The target was the phage gp6-like head-tail connector protein from Bacillales.

Target sequence: MSSLENVKLILDLFNCNETEEQLINLYLSRAANFVKNYCQIIDIPENLTSVIEDIAVIKYQLRGVEGIKSEGKGSLSESYIDSLPLDIIQQLDAHKDDRMVDIV

Starting nanobody, numbered sequentially along the chain: EVQLVESGGGVVQPGGSLRLSCAASGFTSTIDIMYWYRQAAGIERELIASIRRDGSTKYVDSVKGRFTISRDNSENTMYLQMNSLRAEDTGLYYCAAAGKTSHFFFPRANYWGQGTLVTVSS

All structures and outcomes were computed predictions, and none was confirmed by experiment.

## Step 1: Phe105

The edit p.Phe105Leu changed a binder CDR3 residue that lay against target Asp54, Ile58, Pro85, Asp87 and Ile88. The variant was predicted to be less able to bind than its parent, the starting design. Leucine kept the backbone hydrogen bond to Asp54 but packed against only Asp54 and Ile88. Its shorter reach may have contributed, although binder Asp61 also lost packing with target Asn15.

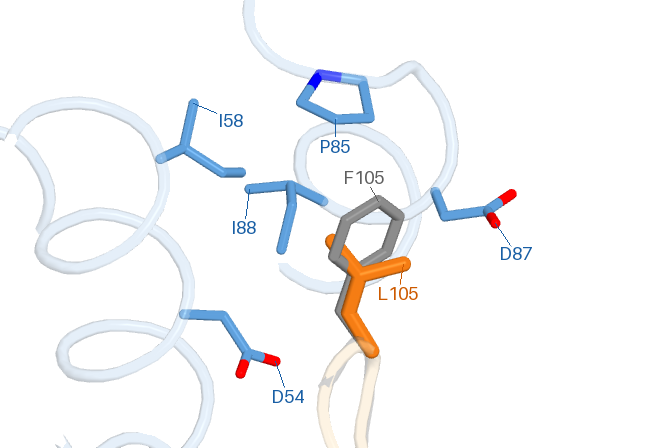
The p.Phe105Leu site, with the old side chain gray, the new one orange, and target Asp54, Ile58, Pro85, Asp87 and Ile88 blue. Throughout, dashed lines are the polar contacts of just the one model drawn; the discussion ignores those that don't recur across predictions.

## Step 2: Arg108

The edit p.Arg108Tyr replaced a CDR3 arginine that formed salt bridges with target Glu53 and Asp54, hydrogen-bonded to the target Ser50 backbone and rested on Ile10. Introduced into the parent, it produced a large loss in predicted binding. The complex could not be modelled reliably, plausibly because neutral tyrosine cannot pair with the two acidic side chains as arginine did.

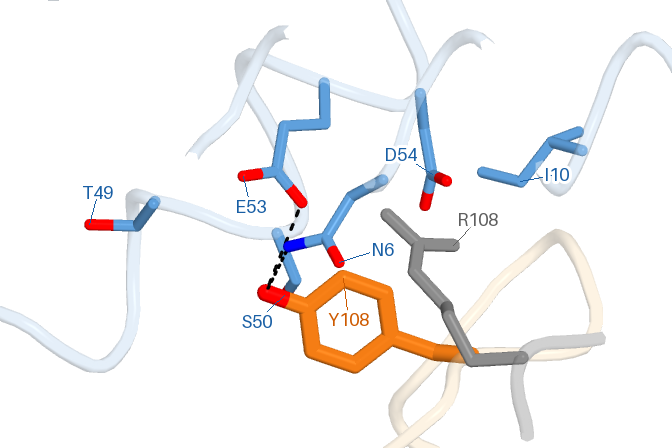
The p.Arg108Tyr site with target Ile10, Ser50, Glu53 and Asp54.

## Step 3: Tyr35 and Arg108

In p.Tyr35Ile/p.Arg108Gln, the same arginine changed along with CDR1 Tyr35, which contacted target Leu9. With these edits, the modelled association deteriorated sharply, and the binder's placement became uncertain. Glutamine can donate hydrogen bonds but carries no charge, so lost salt bridges were a likely cause, though neither edit was tested alone.

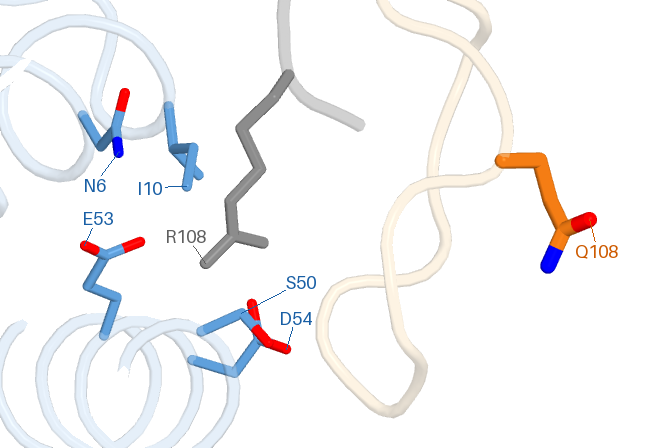
The p.Arg108Gln variant overlaid on the parent's pose, with target Ile10, Ser50, Glu53 and Asp54.

## Step 4: Tyr35 and Phe106

The edits p.Tyr35Met/p.Phe106Glu altered the tyrosine on target Leu9 and a CDR3 ring seated among target Ile10, Asp54, Val57 and Ile58. When they were made, predicted binding went down steeply. No dependable structure resulted. Glutamate would put a negative charge on a largely hydrophobic patch beside Asp54, a probable penalty that could not be separated from the effect of methionine.

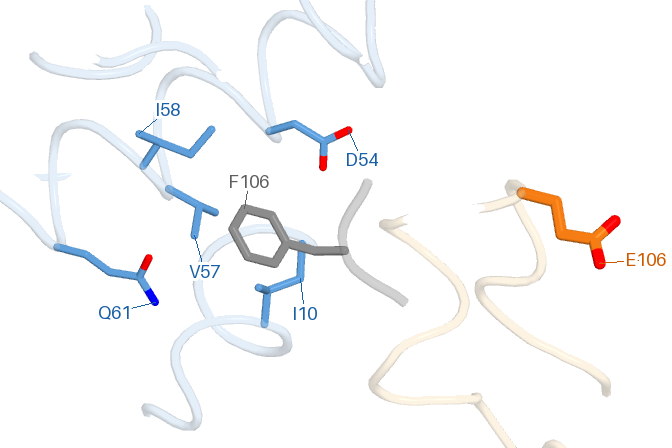
The p.Phe106Glu variant overlaid on the parent's pose, with target Ile10, Asp54, Val57 and Ile58.

## Step 5: Phe104

The edit p.Phe104Ser removed a CDR3 ring that leaned on target Ser50. Predicted affinity rose relative to the parent, and the variant became the new parent. The serine only grazed target Asp54, so added contacts did not explain the gain. A small side chain may have fitted more easily beside this polar stretch of helix.

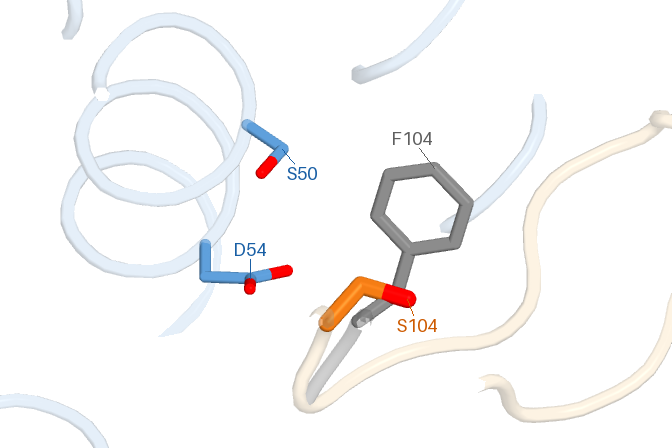
The p.Phe104Ser site with target Ser50 and Asp54.

## Step 6: Pro107

The edit p.Pro107Phe replaced a CDR3 proline in marginal contact with target Ile10. The variant was predicted to be far less able to bind, and it could not be placed with confidence. Proline restricts the backbone, so it may have mattered by positioning its binder neighbors, Phe106 and Arg108.

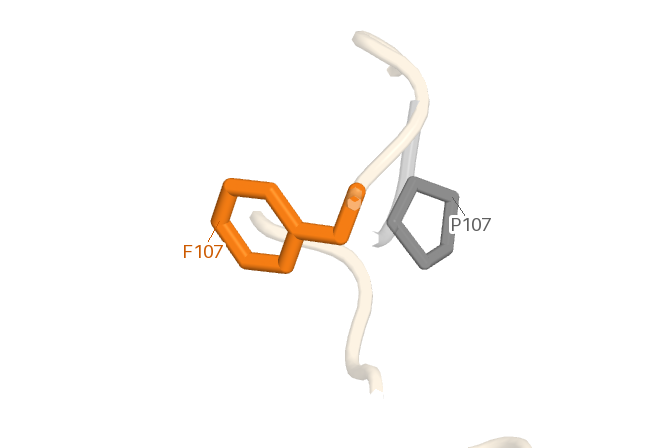
The p.Pro107Phe site, with no target residue near enough to be drawn.

## Step 7: Tyr59

The edit p.Tyr59Val changed a CDR2 residue that brushed target Phe14 and Asn15. It produced essentially no net change in predicted binding, and the parent was retained. Valine lightly touched Phe14 alone, while binder Lys58 stopped packing against target Asp12. The tyrosine ring apparently contributed little.

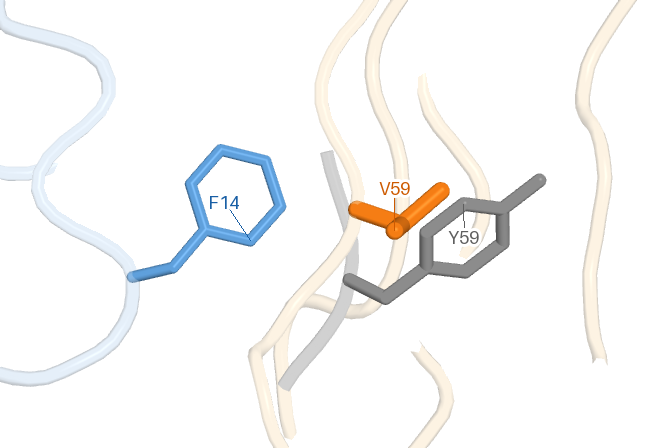
The p.Tyr59Val site with target Phe14.

## Step 8: Binder Ser50

The edit p.Ser50Asp changed a CDR2 serine that sat against target Phe14. With it, the modelled association deteriorated greatly, leaving no trustworthy arrangement of the two chains. Burying a carboxylate against a nonpolar ring would strip it of water with little in return, which may explain the loss.

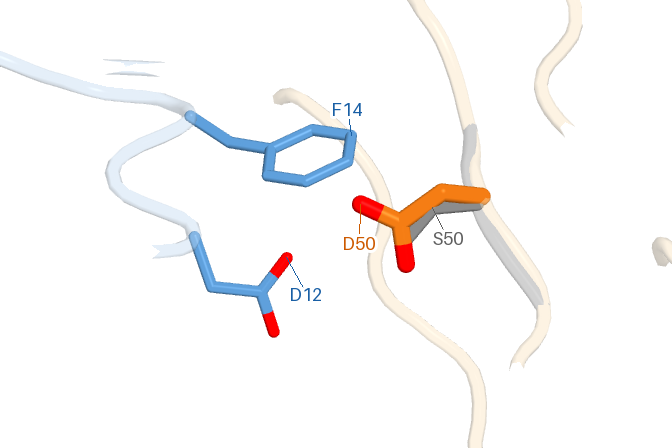
The p.Ser50Asp variant overlaid on the parent's pose, with target Asp12 and Phe14.

## Step 9: Tyr35 and Pro107

The edits p.Tyr35Leu/p.Pro107Met replaced the tyrosine on target Leu9 and the proline near target Ile10. When both were made, predicted binding went down sharply. The new residues kept those contacts, but binder Leu47 lost its packing with Leu9, Arg108 its packing with Ile10, and Phe106 its backbone hydrogen bond to target Asp54. This suggested a wider shift in fit, for which either edit could have been responsible.

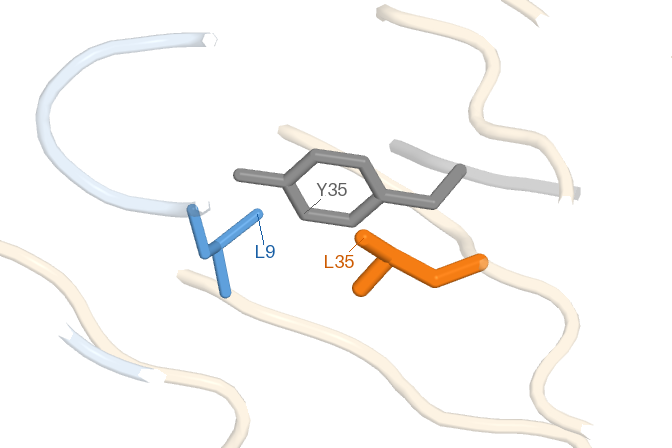
The p.Tyr35Leu site with target Leu9.

## Step 10: Lys58 and Ala109

The edits p.Lys58Asn/p.Ala109Ile spanned CDR2 and CDR3. Lys58 had packed against target Asp12 and Phe14, forming a salt bridge with Asp12 and a hydrogen bond to its backbone, while Ala109 had scarcely reached target Met1 and Leu9. Predicted affinity rose, and both edits were carried forward.

Asn58 kept the hydrogen bond and the Phe14 contact without the salt bridge. Ile109 packed against Met1, and binder Tyr35 gained contact with Phe14. Added hydrophobic packing may have outweighed the lost charge pair, though neither edit was isolated.

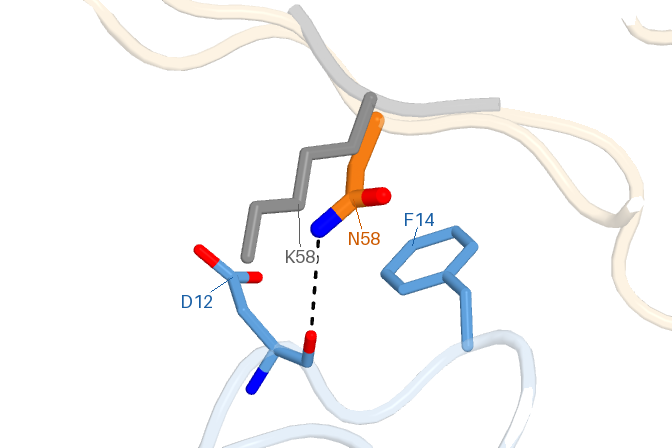
The p.Lys58Asn site with target Asp12 and Phe14.

## Step 11: Ser104

The edit p.Ser104Arg replaced the serine that skimmed target Asp54. The variant was predicted to be much less able to bind, and its contacts could not be established. Despite the nearby negative charge, arginine may have been too large, consistent with serine also outperforming phenylalanine here.

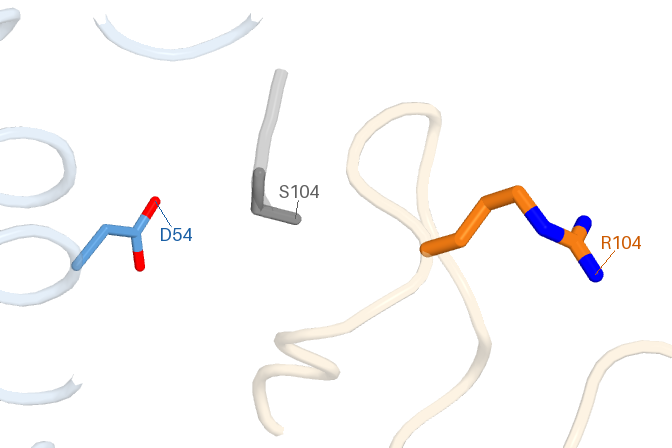
The p.Ser104Arg variant overlaid on the parent's pose, with target Asp54.

## Step 12: Tyr59 and Pro107

The edits p.Tyr59His/p.Pro107Asn changed a tyrosine whose backbone now hydrogen-bonded to target Asn15, and the proline bordering target Ile10. Introduced into the parent, they produced a loss in predicted binding. Both contacts persisted, but binder Arg108 no longer rested on Ile10. A more flexible CDR3 would fit the other proline replacements, although histidine could also have contributed.

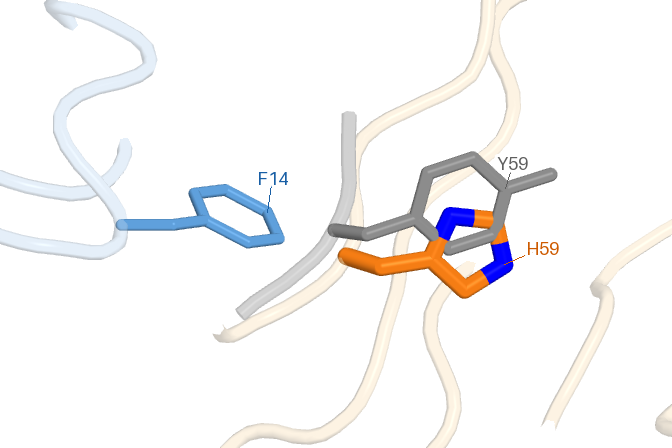
The p.Tyr59His site with target Phe14.

## Step 13: Binder Ser50 and Phe106

The edits p.Ser50Lys/p.Phe106Leu altered the serine against target Phe14 and the ring among target Ile10, Asp54, Val57 and Ile58. With them, the computed association deteriorated severely, and no reliable complex emerged. Lysine may have crowded Phe14, leucine may have underfilled the hydrophobic patch, or both.

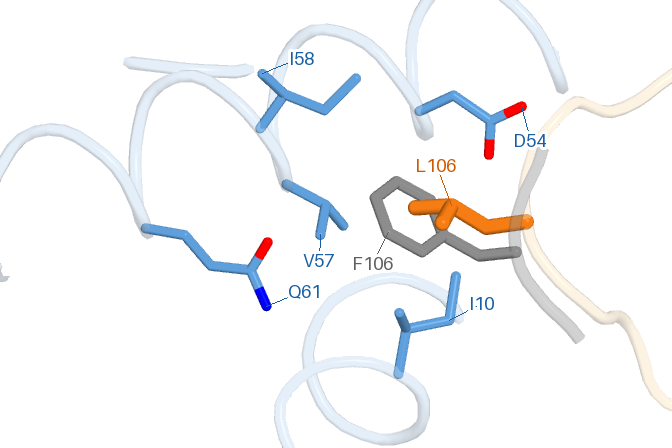
The p.Phe106Leu site with target Ile10, Asp54, Val57 and Ile58.

## Step 14: His103 and Phe105

The edits p.His103Leu/p.Phe105Ser replaced a CDR3 histidine at the fringe of target Ser50 and Gln91, and the ring then lying on target Asp54, Pro85 and Ile88. When they were made, predicted binding stayed about level, and the parent was kept.

Leu103 made only glancing contacts. Ser105 lost Pro85 and Ile88 but retained its packing and backbone hydrogen bond with Asp54. That bond may have mattered more than the ring, or Leu103 may have compensated. The contacts did not explain why this pair was tolerated when p.Phe105Leu was not.

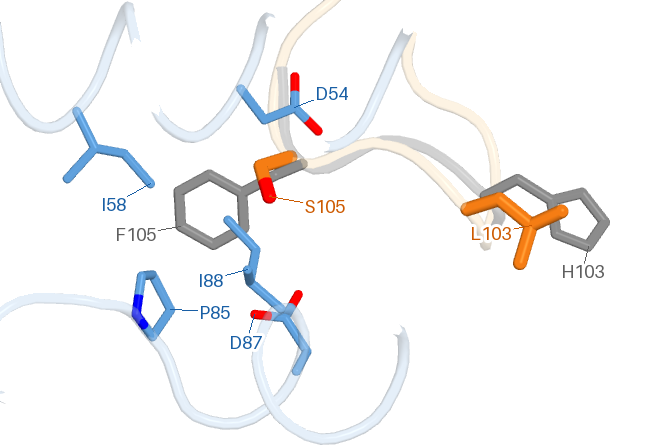
The p.His103Leu/p.Phe105Ser sites with target Asp54, Ile58, Pro85, Asp87 and Ile88.

## Step 15: Arg52 and His103

The edits p.Arg52Ser/p.His103Gly shortened two residues with only faint contacts, CDR2 Arg52 with target Ile10 and Asp12, and His103 with target Ser50 and Gln91. Predicted affinity rose, and this variant became the parent. Ser52 had no consistent partner, while Gly103 brushed target Ser50, Val51, Asp54 and Gln91. These contacts gave no clear explanation, though shedding bulk at either site may have eased the fit.

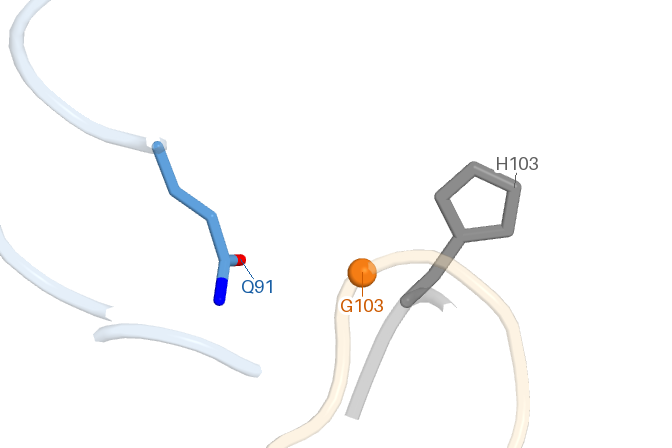
The p.His103Gly site with target Gln91.

## Step 16: Arg108 and Ile109

The edits p.Arg108Lys/p.Ile109Val were both chemically conservative. Arg108 had engaged target Asn6, Ile10, Ser50, Glu53 and Asp54, and Ile109 had covered target Met1 and Leu9. Introduced into the parent, the pair produced a large loss in predicted binding.

Lysine kept both salt bridges and Ile10, but lost Asn6, and its hydrogen bond to target Ser50 was no longer to the backbone. Valine lost Leu9, and binder Asn58 lost its hydrogen bonds and packing with target Asp12. Preserving the charge was therefore not enough, and the shape of either side chain may have mattered.

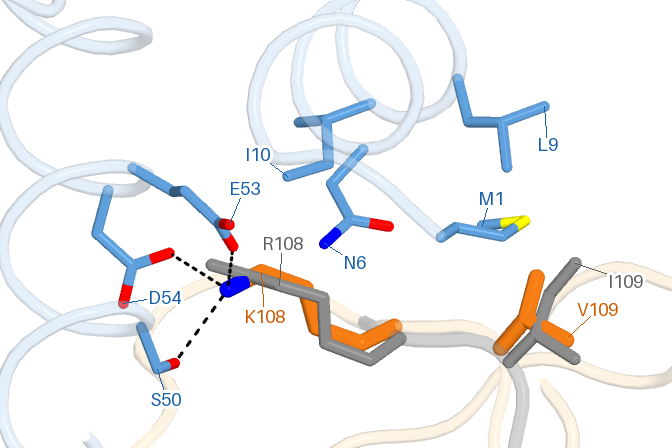
The p.Arg108Lys/p.Ile109Val sites with target Met1, Asn6, Leu9, Ile10, Ser50, Glu53 and Asp54.

## Step 17: Arg108

The edit p.Arg108Thr replaced only the arginine that bridged target Glu53 and Asp54. With it, the modelled association deteriorated drastically, and the binding geometry was unresolved. Short, neutral threonine probably could neither replace the salt bridges nor span the arginine's other contacts.

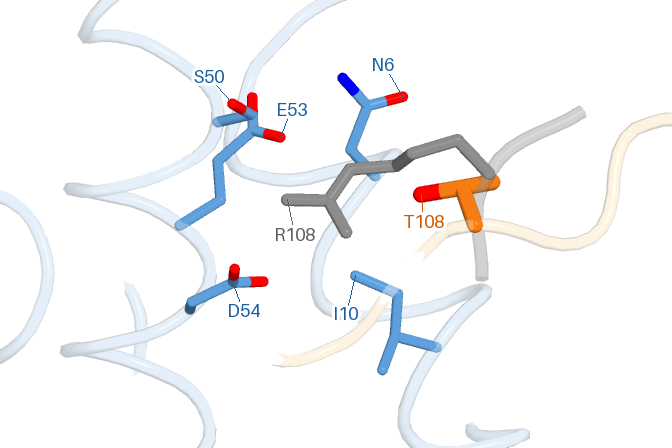
The p.Arg108Thr site with target Asn6, Ile10, Ser50, Glu53 and Asp54.

## Final design and target preferences

The best design came from step 15 and carried p.Arg52Ser/p.Lys58Asn/p.His103Gly/p.Phe104Ser/p.Ala109Ile. It was predicted to bind far better than the start, with a confidently modelled interface.

Final sequence: EVQLVESGGGVVQPGGSLRLSCAASGFTSTIDIMYWYRQAAGIERELIASISRDGSTNYVDSVKGRFTISRDNSENTMYLQMNSLRAEDTGLYYCAAAGKTSGSFFPRINYWGQGTLVTVSS

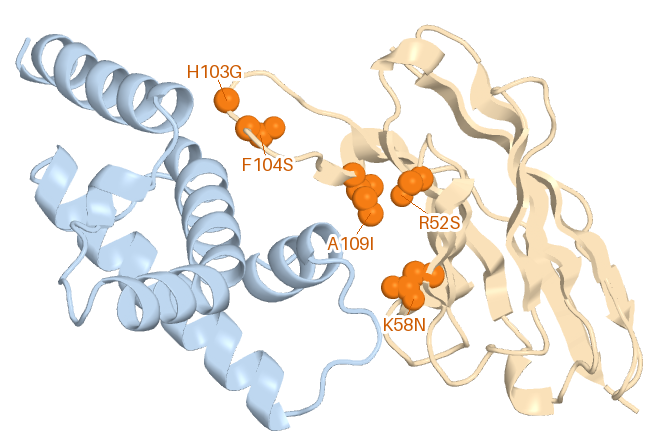
The final complex, with the target pale blue, the binder pale orange, and side chains that differ from the start as orange spheres.

The predictions favored a CDR3 with arginine at 108 to pair with target Glu53 and Asp54, and proline at 107, presumably for loop shape. Phenylalanine at 106 suited target Ile10, Val57 and Ile58, although it was replaced only in paired edits. Position 105 supplied a backbone hydrogen bond to Asp54, and its side-chain preference was less clear.

Around target Met1, Leu9 and Phe14, the favored binder offered hydrophobic packing from Tyr35, Leu47, Val60 and Ile109, together with a small, neutral Ser50. Binder Asn58 hydrogen-bonded to target Asp12, and Asp61 and the Tyr59 backbone to target Asn15.

Small residues were favored at binder position 104 and, as a pair, at 52 and 103. The predictions argued against replacing Arg108 or Pro107, adding bulk at 104, or placing charge at binder position 50 and probably at 106.